Q: The target is a dynein light chain from Lotharella, with this sequence: MSDAKRPEAKKPEAKKDQNLVVIKVCKMAENMADIAVKTMIEGLEQSNDLHQAADYVKKKFEADKFVDEASGEKISTKGVWHCCIGRKFGAFVTFAEGNYIQFYYRQLCVIIWKSS

The starting design is a 65-residue minibinder: GKETIIIDEYGEFITLEEFIEKAKKGKVKLVIDKYGTKHIIILPEDEVYVSEDENTKVIEFNLNQ

Modelled complex:
Amino acid sequence: MSDAKRPEAKKPEAKKDQNLVVIKVCKMAENMADIAVKTMIEGLEQSNDLHQAADYVKKKFEADKFVDEASGEKISTKGVWHCCIGRKFGAFVTFAEGNYIQFYYRQLCVIIWKSS
Amino acid sequence: GKETIIIDEYGEFITLEEFIEKAKKGKVKLVIDKYGTKHIIILPEDEVYVSEDENTKVIEFNLNQ
């Protein structure tokens, strides 16, 4: 029988992906921006492709079920939302004032906005 | 009210005239929601993914001449 042994190395936590976010433009409340970023990362982790990840974000925002974890108060995301993901793209978007965010996650540019 | 943002492929604000010149050189996605609000995404080099559902239309055009 072989008795060769190696110590097991602990794997790093995969949950540190938020440190890879660079917010370029934020035209929304800070708590809404936080859930936008977290929801996008959640979508990327749960989806098989970027199209499904974009749809995940739209669906979660339009469900209007977010709660501020610190205060327990609802964060309203009522309305029609859009999410666009890509490495490089230009955009011309119109949004309800106070409902736009643009950030990078790794090599992806993400914009999330409410049109109505 | 409503606000408009116009950005290039590097995420930088540009004028409408600059956006039109870039759009003429490549594919665009026209995104139309159930209320008729329109948004334009320029797809110059890489795949770009825009969220969809049964109430959102995404129409691709190639305006390159």
């Amino acid at each position: 029988m072989s008795d060769a042994k190696r110590p097991e190395a602990k794997k790093p936590e995969a949950k540190k992906d938020q440190n890879l976010v660079v917010i370029k433009v934020c035209k929304m409340a800070e708590n809404m921006a936080d859930i936008a970023v977290k929801t996008m990362i959640e979508g990327l982790e749960q989806s098989n492709d970027l199209h499904q990840a974009a749809d995940y974000v739209k669906k979660k925002f339009e469900a209007d079920k977010f709660v501020d974890e610190a205060s327990g108060e609802k964060i309203s995301t009522k309305g029609v939302w859009h999410c666009c993901i890509g490495r490089k793209f230009g955009a011309f978007v119109t949004f309800a004032e106070g409902n736009y965010i643009q950030f990078y996650y790794r090599q992806l540019c993400v914009i999330i906005w409410k049109s109505s | 009210g409503k606000e408009t943002i116009i950005i290039d492929e590097y995420g930088e604000f540009i004028t409408l005239e600059e956006f039109i010149e870039k759009a003429k050189k490549g594919k665009v996605k026209l995104v139309i929601d159930k209320y008729g609000t329109k948004h334009i995404i320029i797809l110059p080099e890489d795949e770009v993914y825009v969220s969809e559902d049964e109430n959102t239309k995404v129409i691709e055009f190639n305006l390159n001449q």

Where does it sit on the target?

A: All the structures and outcomes here are computed predictions, not measurements. The binder's first strand pairs with the target strand running from Ala91 to Phe95, and its first helix rests on the target's Phe92. A binder loop containing Tyr49 and Ser51 forms backbone hydrogen bonds with the target's Ile85 and Cys83 and reaches the target helix bearing His51 and Lys58. This design is our first reference, and a candidate replaces the reference only by scoring above it.

Q: What happens with arginine in place of Glu3 and proline in place of Ile42?

A: The pair is predicted to be tolerated, with no gain. The binder's Glu3 forms a salt bridge with the target's Lys27 but lies near the like-charged Glu97. Arginine bridges to Glu97 instead and keeps the backbone bond to the target's Phe95, while the proline settles against the target's Gly90. Trading one salt bridge for another may be an even exchange, though the two changes cannot be judged separately.

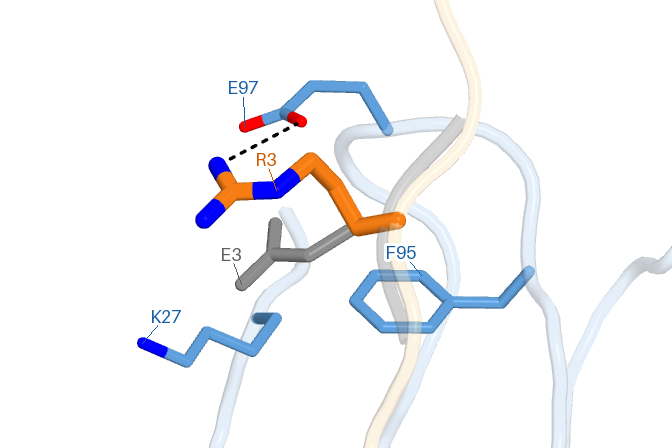
Arginine (orange) in place of the binder's Glu3 (gray), with the target's Lys27, Phe95 and Glu97 in blue. Each close-up shows one of several predicted models, with close polar atoms joined by dashes; the text goes by what most predictions agree on, which may be fewer bonds.

Q: And glutamate in place of Val48?

A: This candidate scores level with the reference. Valine lies against the target's Phe89, and glutamate keeps that contact while also reaching Cys84. Its methylene groups can probably stand in for valine at this loop position.

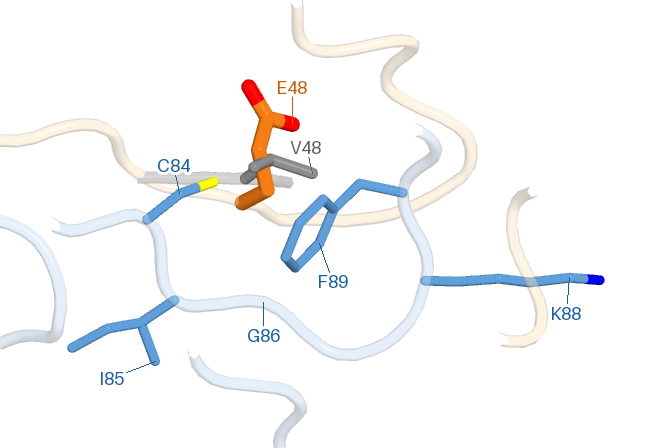
Glutamate in place of Val48, with the target's Cys84, Lys88 and Phe89.

Q: What about tryptophan in place of Phe19?

A: The model sees neither gain nor loss. From the binder's first helix, phenylalanine touches the target's Ala91 and Phe92, whereas tryptophan retains only Phe92. The larger ring seems to fit without adding useful packing.

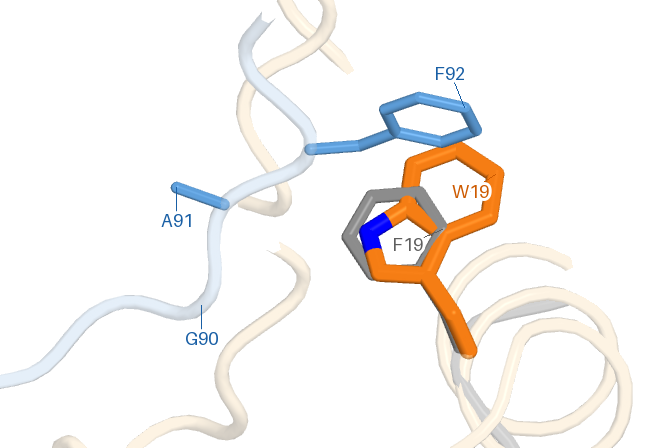
Tryptophan in place of Phe19, with the target's Gly90, Ala91 and Phe92.

Q: How does arginine in place of Glu12 fare?

A: It is predicted to be tolerated. Glutamate forms a salt bridge with the target's Lys24, while arginine finds no lasting partner. Since even reversing the charge makes little difference, that bridge probably contributes little.

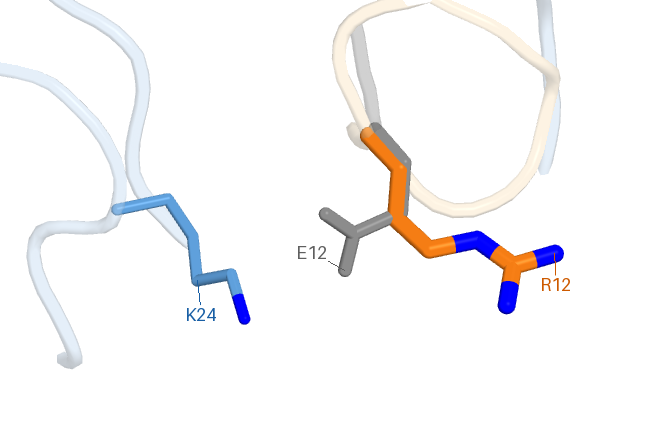
Arginine in place of Glu12, with the target's Lys24.

Q: What does serine in place of His39 do?

A: It brings a predicted gain, and this candidate becomes the reference. Histidine, on the binder's third strand, only grazes the target's Phe92 and Thr94. Serine forms a hydrogen bond with the backbone of Thr94 and sits against the target's Trp113. Nearby, the binder's Val31 now meets the target's His82, and the binder's Lys2 and Asp33 bond to the target's Ser116, although some contacts elsewhere disappear. A small polar side chain may let this part of the binder settle closer to the target.

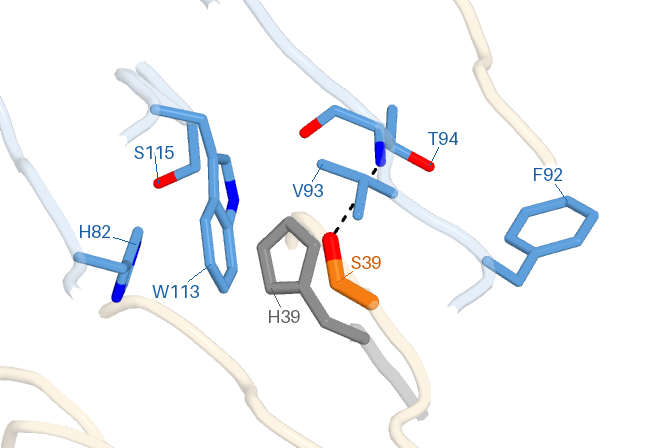
Serine in place of His39, with the target's His82, Phe92, Thr94 and Trp113.

Q: With Ser39 carried forward, what about histidine in place of Tyr35?

A: The prediction hardly moves. Tyrosine touches the target's Val80 and Ser116, and histidine keeps only Ser116. The binder's neighboring Lys34 picks up Val80, which may compensate.

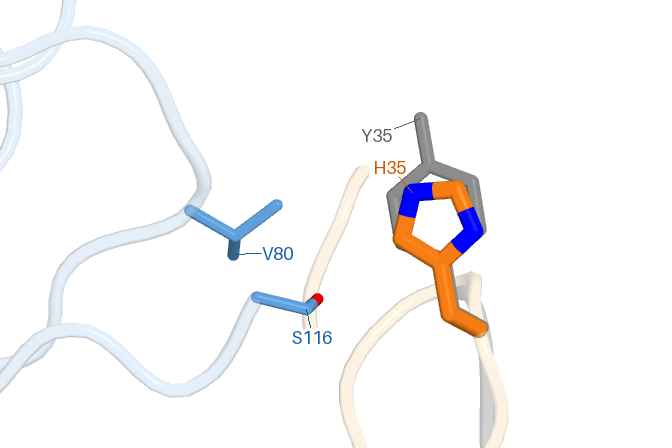
Histidine in place of Tyr35, with the target's Val80 and Ser116.

Q: And isoleucine in place of Lys38, together with valine in place of Leu43?

A: Together they are predicted to stabilize the complex, so both enter the reference. The contacts do not explain why. The binder's residue 38 bonds through its backbone to the target's Thr94 with either side chain, and residue 43 has no persistent target contact before or after. Isoleucine and valine generally favor strands, so they may steady the binder's third strand, but neither can be credited alone.

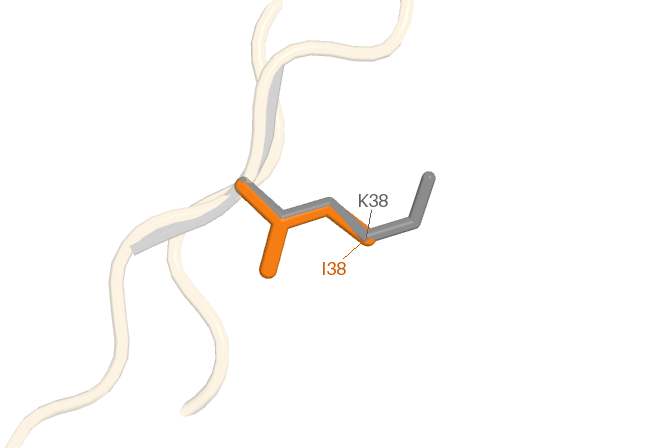
Isoleucine in place of Lys38, with no target residue near enough to show.

Q: What comes of aspartate in place of Glu12?

A: By the model, it is about as likely to bind as the reference. The shorter acid preserves the salt bridge to the target's Lys24. With glutamate, aspartate and arginine all faring alike, this loop position looks permissive.

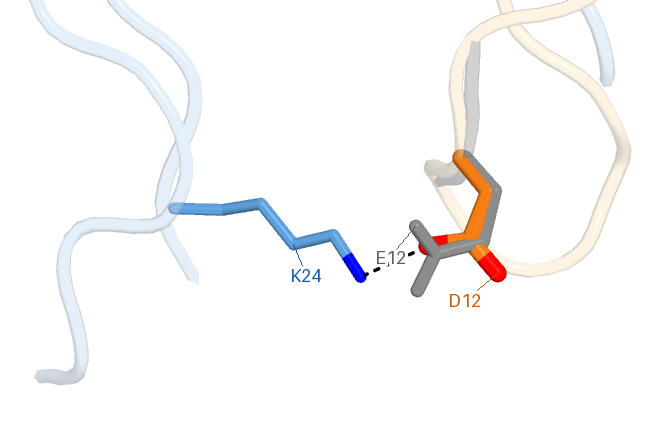
Aspartate in place of Glu12, with the target's Lys24.

Q: How about isoleucine in place of Ser39?

A: That is a predicted loss, so serine stays. Isoleucine contacts the target's His82 and Trp113, but it lacks the hydrogen bonds that serine makes in the reference, to Trp113 and the Thr94 backbone. The binder's Val31 also loses touch with the target's His82. Both histidine and isoleucine do worse than serine, which suggests that this spot suits a small side chain with a well-placed hydroxyl.

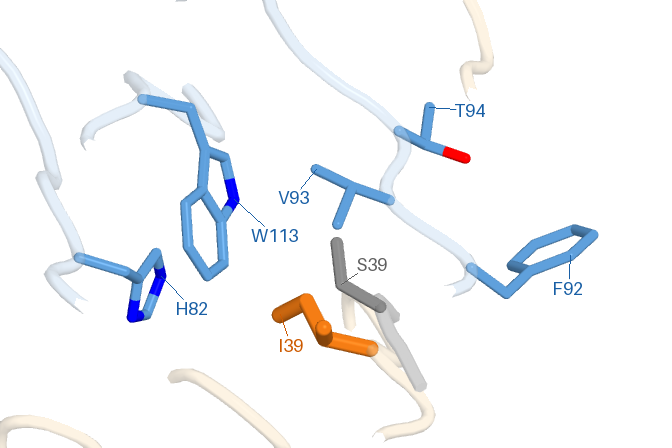
Isoleucine in place of Ser39, with the target's His82, Thr94 and Trp113.

Q: What happens with leucine in place of Asp33 and phenylalanine in place of Ser51?

A: This candidate scores far below the reference, and neither change is kept. Asp33, on the binder's second strand, forms hydrogen bonds with the target's Ser115 and Ser116. Leucine touches the target's His82 and Ser115, but its side chain cannot make such bonds. The binder's Ser51 nestles against the target's Ala54 and Lys58 and bonds to the Cys83 backbone, whereas phenylalanine gives all this up and merely brushes His51 and Cys83. The ring is probably too bulky for the space between the target's helix and strand, though either change could account for much of the damage.

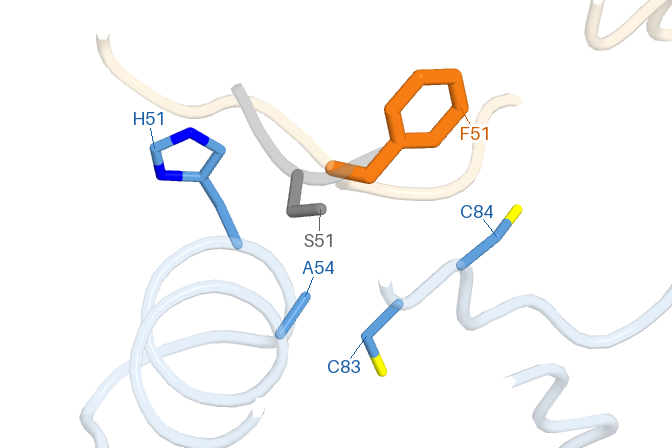
Phenylalanine in place of Ser51, with the old binder laid onto the new pose and the target's His51, Ala54, Cys83 and Cys84 shown.

Q: And serine in place of Phe13?

A: The change is neutral in the model. Phenylalanine, in a binder loop, leans on the target's Val25, while serine makes no lasting contact. That hydrophobic contact appears dispensable.

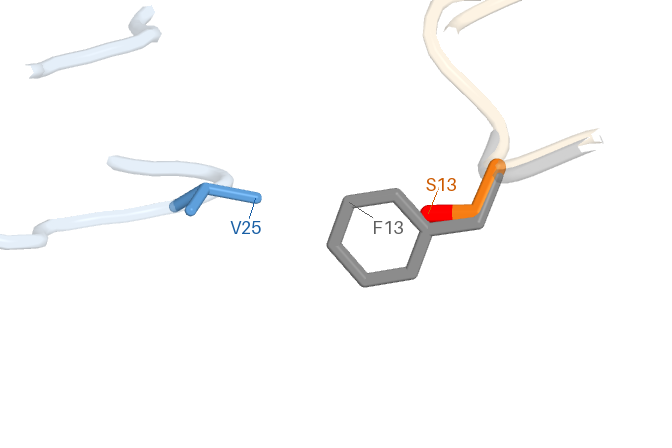
Serine in place of Phe13, with the target's Val25.

Q: What does alanine in place of Ile42 do?

A: It scores about the same as the reference. Both residues lie against the target's Gly90 and share a backbone hydrogen bond with it. The strand pairing seems to matter more here than the size of the side chain.

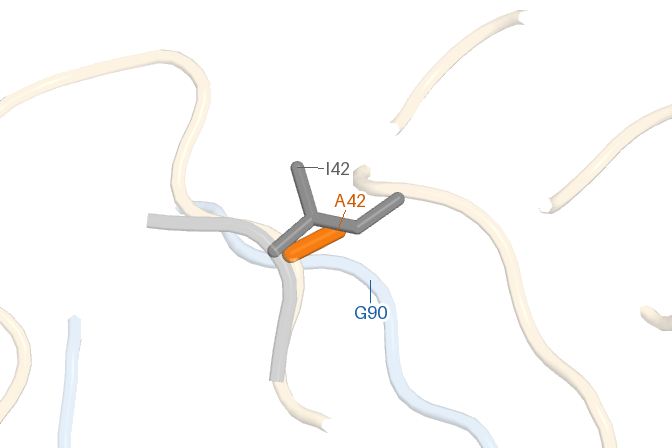
Alanine in place of Ile42, with the target's Gly90.

Q: What about glutamate in place of Lys2?

A: This charge reversal is predicted to be tolerated. Lysine, on the binder's first strand, touches the target's Thr94 and bonds to Ser116 and the Ser115 backbone. Glutamate keeps only the Thr94 contact, so lysine's bonds to the end of the target chain probably add little.

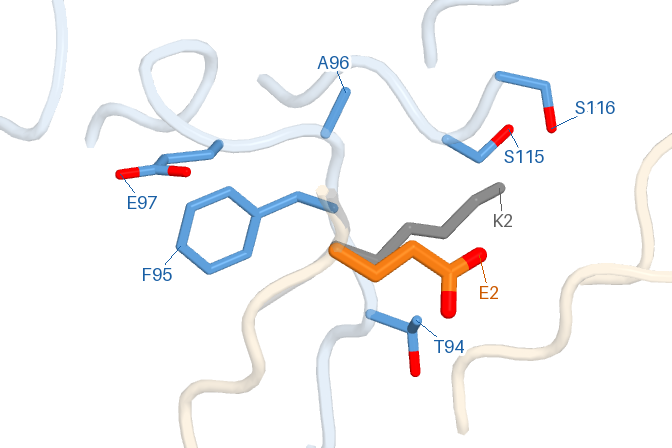
Glutamate in place of Lys2, with the target's Thr94, Ser115 and Ser116.

Q: How does aspartate in place of Glu47 fare?

A: This candidate is more likely to bind, by the model, and becomes the reference. Both acids sit in a binder loop and only skim the target's Gly86 and Arg87, with aspartate also brushing Ile85. Elsewhere, the binder's Glu52 gains a hydrogen bond to the target's His51, and the binder's Pro44 loses contact with the target's Phe89. The shorter side chain may adjust the loop's shape, but its own contacts do not account for the gain.

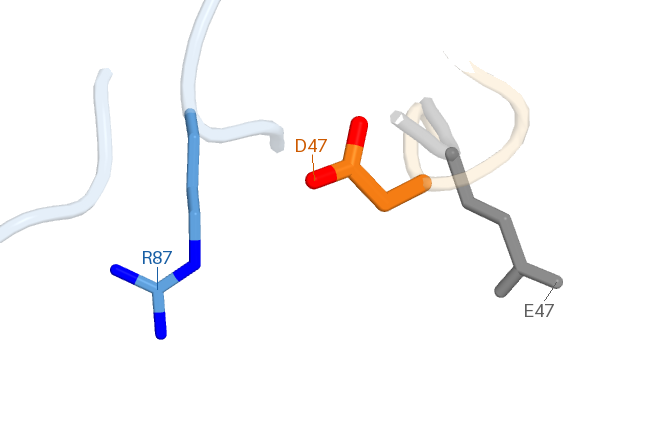
Aspartate in place of Glu47, with the target's Arg87.

Q: With Asp47 carried forward, what comes of tyrosine in place of Ile41?

A: There is no clear predicted gain or loss. From the binder's third strand, isoleucine contacts the target's Cys84, Phe89 and Ala91. Tyrosine exchanges Phe89 for Val93 and adds a hydrogen bond to the target's Trp113. Other contacts come and go around it, so the new bond may be just one part of an even trade.

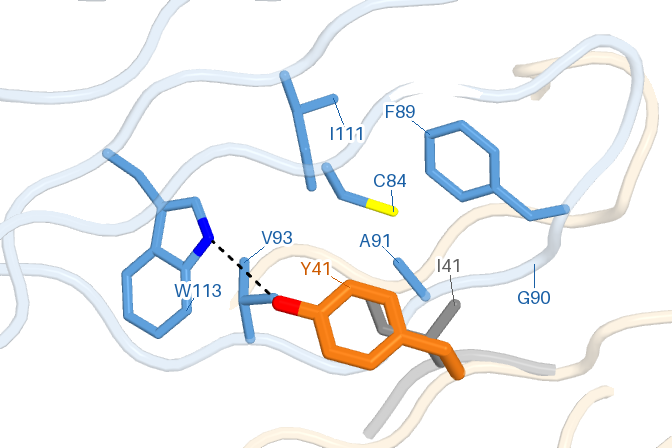
Tyrosine in place of Ile41, with the target's Cys84, Phe89, Ala91, Val93 and Trp113.

Q: And threonine in place of Ser51?

A: It scores on a par with the reference. Threonine preserves serine's bonds to the target's Cys83 backbone and its contacts with Ala54 and Lys58, although the binder's adjacent Val50 and Glu52 lose hydrogen bonds to the target helix. There seems to be room for an extra methyl group beside the hydroxyl.

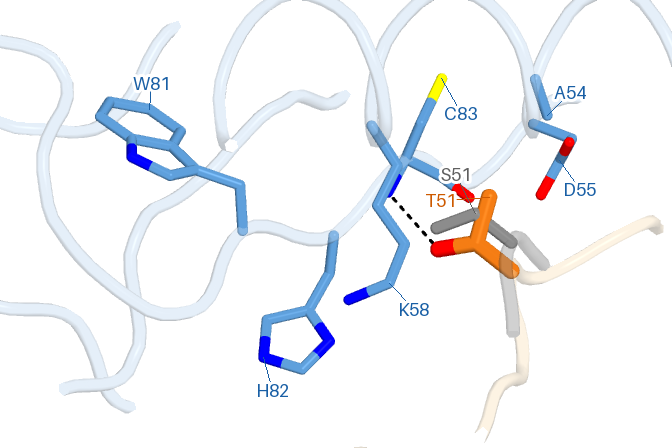
Threonine in place of Ser51, with the target's Ala54, Lys58 and Cys83.

Q: What about leucine in place of Phe13?

A: The predicted effect is negligible. Leucine loses the ring's contact with the target's Val25, which the binder's Ile5 now touches instead. As with serine, the result suggests that this position does not need an aromatic ring.

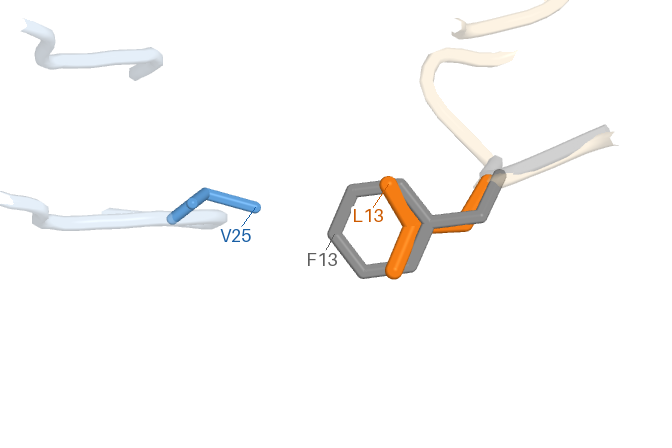
Leucine in place of Phe13, with the target's Val25.

Q: Which design comes out best overall?

A: It is the current reference, with this sequence: GKETIIIDEYGEFITLEEFIEKAKKGKVKLVIDKYGTISIIIVPEDDVYVSEDENTKVIEFNLNQ

It carries isoleucine in place of Lys38, serine in place of His39, valine in place of Leu43 and aspartate in place of Glu47. It scores far above the starting design, and its interface is predicted with confidence.

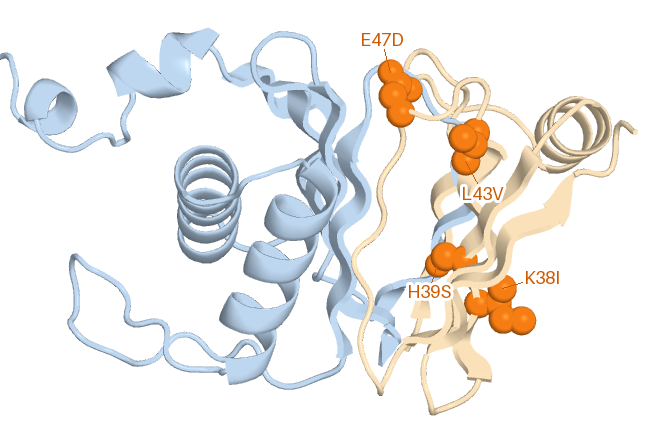
The whole final complex, with the target in pale blue, the binder in pale orange and the side chains that differ from the start as orange spheres.

Q: So what does this target want from a binder?

A: The predictions favor an interface built on backbone pairing. The binder's Glu3, Ile5 and Ile7 pair with the target's Phe95, Val93 and Ala91, while the binder's Ile40 and Ile42 pair with Phe92 and Gly90 on the other edge of that target strand. The binder's Tyr49 and Ser51 do likewise with the target's Ile85 and Cys83. Hydrophobic side chains surround these bonds, with the binder's Ile6, Leu16 and Phe19 covering the target's Phe92.

The clearest side-chain preference is for serine at binder position 39, where a small hydroxyl-bearing residue can reach the target's Thr94 and Trp113. The model also favors aspartate at binder position 47 and the combination of isoleucine at 38 with valine at 43, possibly because they shape the binder itself. Serine or threonine suits position 51, and isoleucine or tyrosine suits 41. Binder positions 2, 12, 13, 35 and 48 accept the alternatives tried with little predicted effect.

The thing to avoid, by these predictions, is replacing small hydrogen-bonding residues with larger hydrophobic ones. That holds for binder position 39 on its own, and for positions 33 and 51 changed together.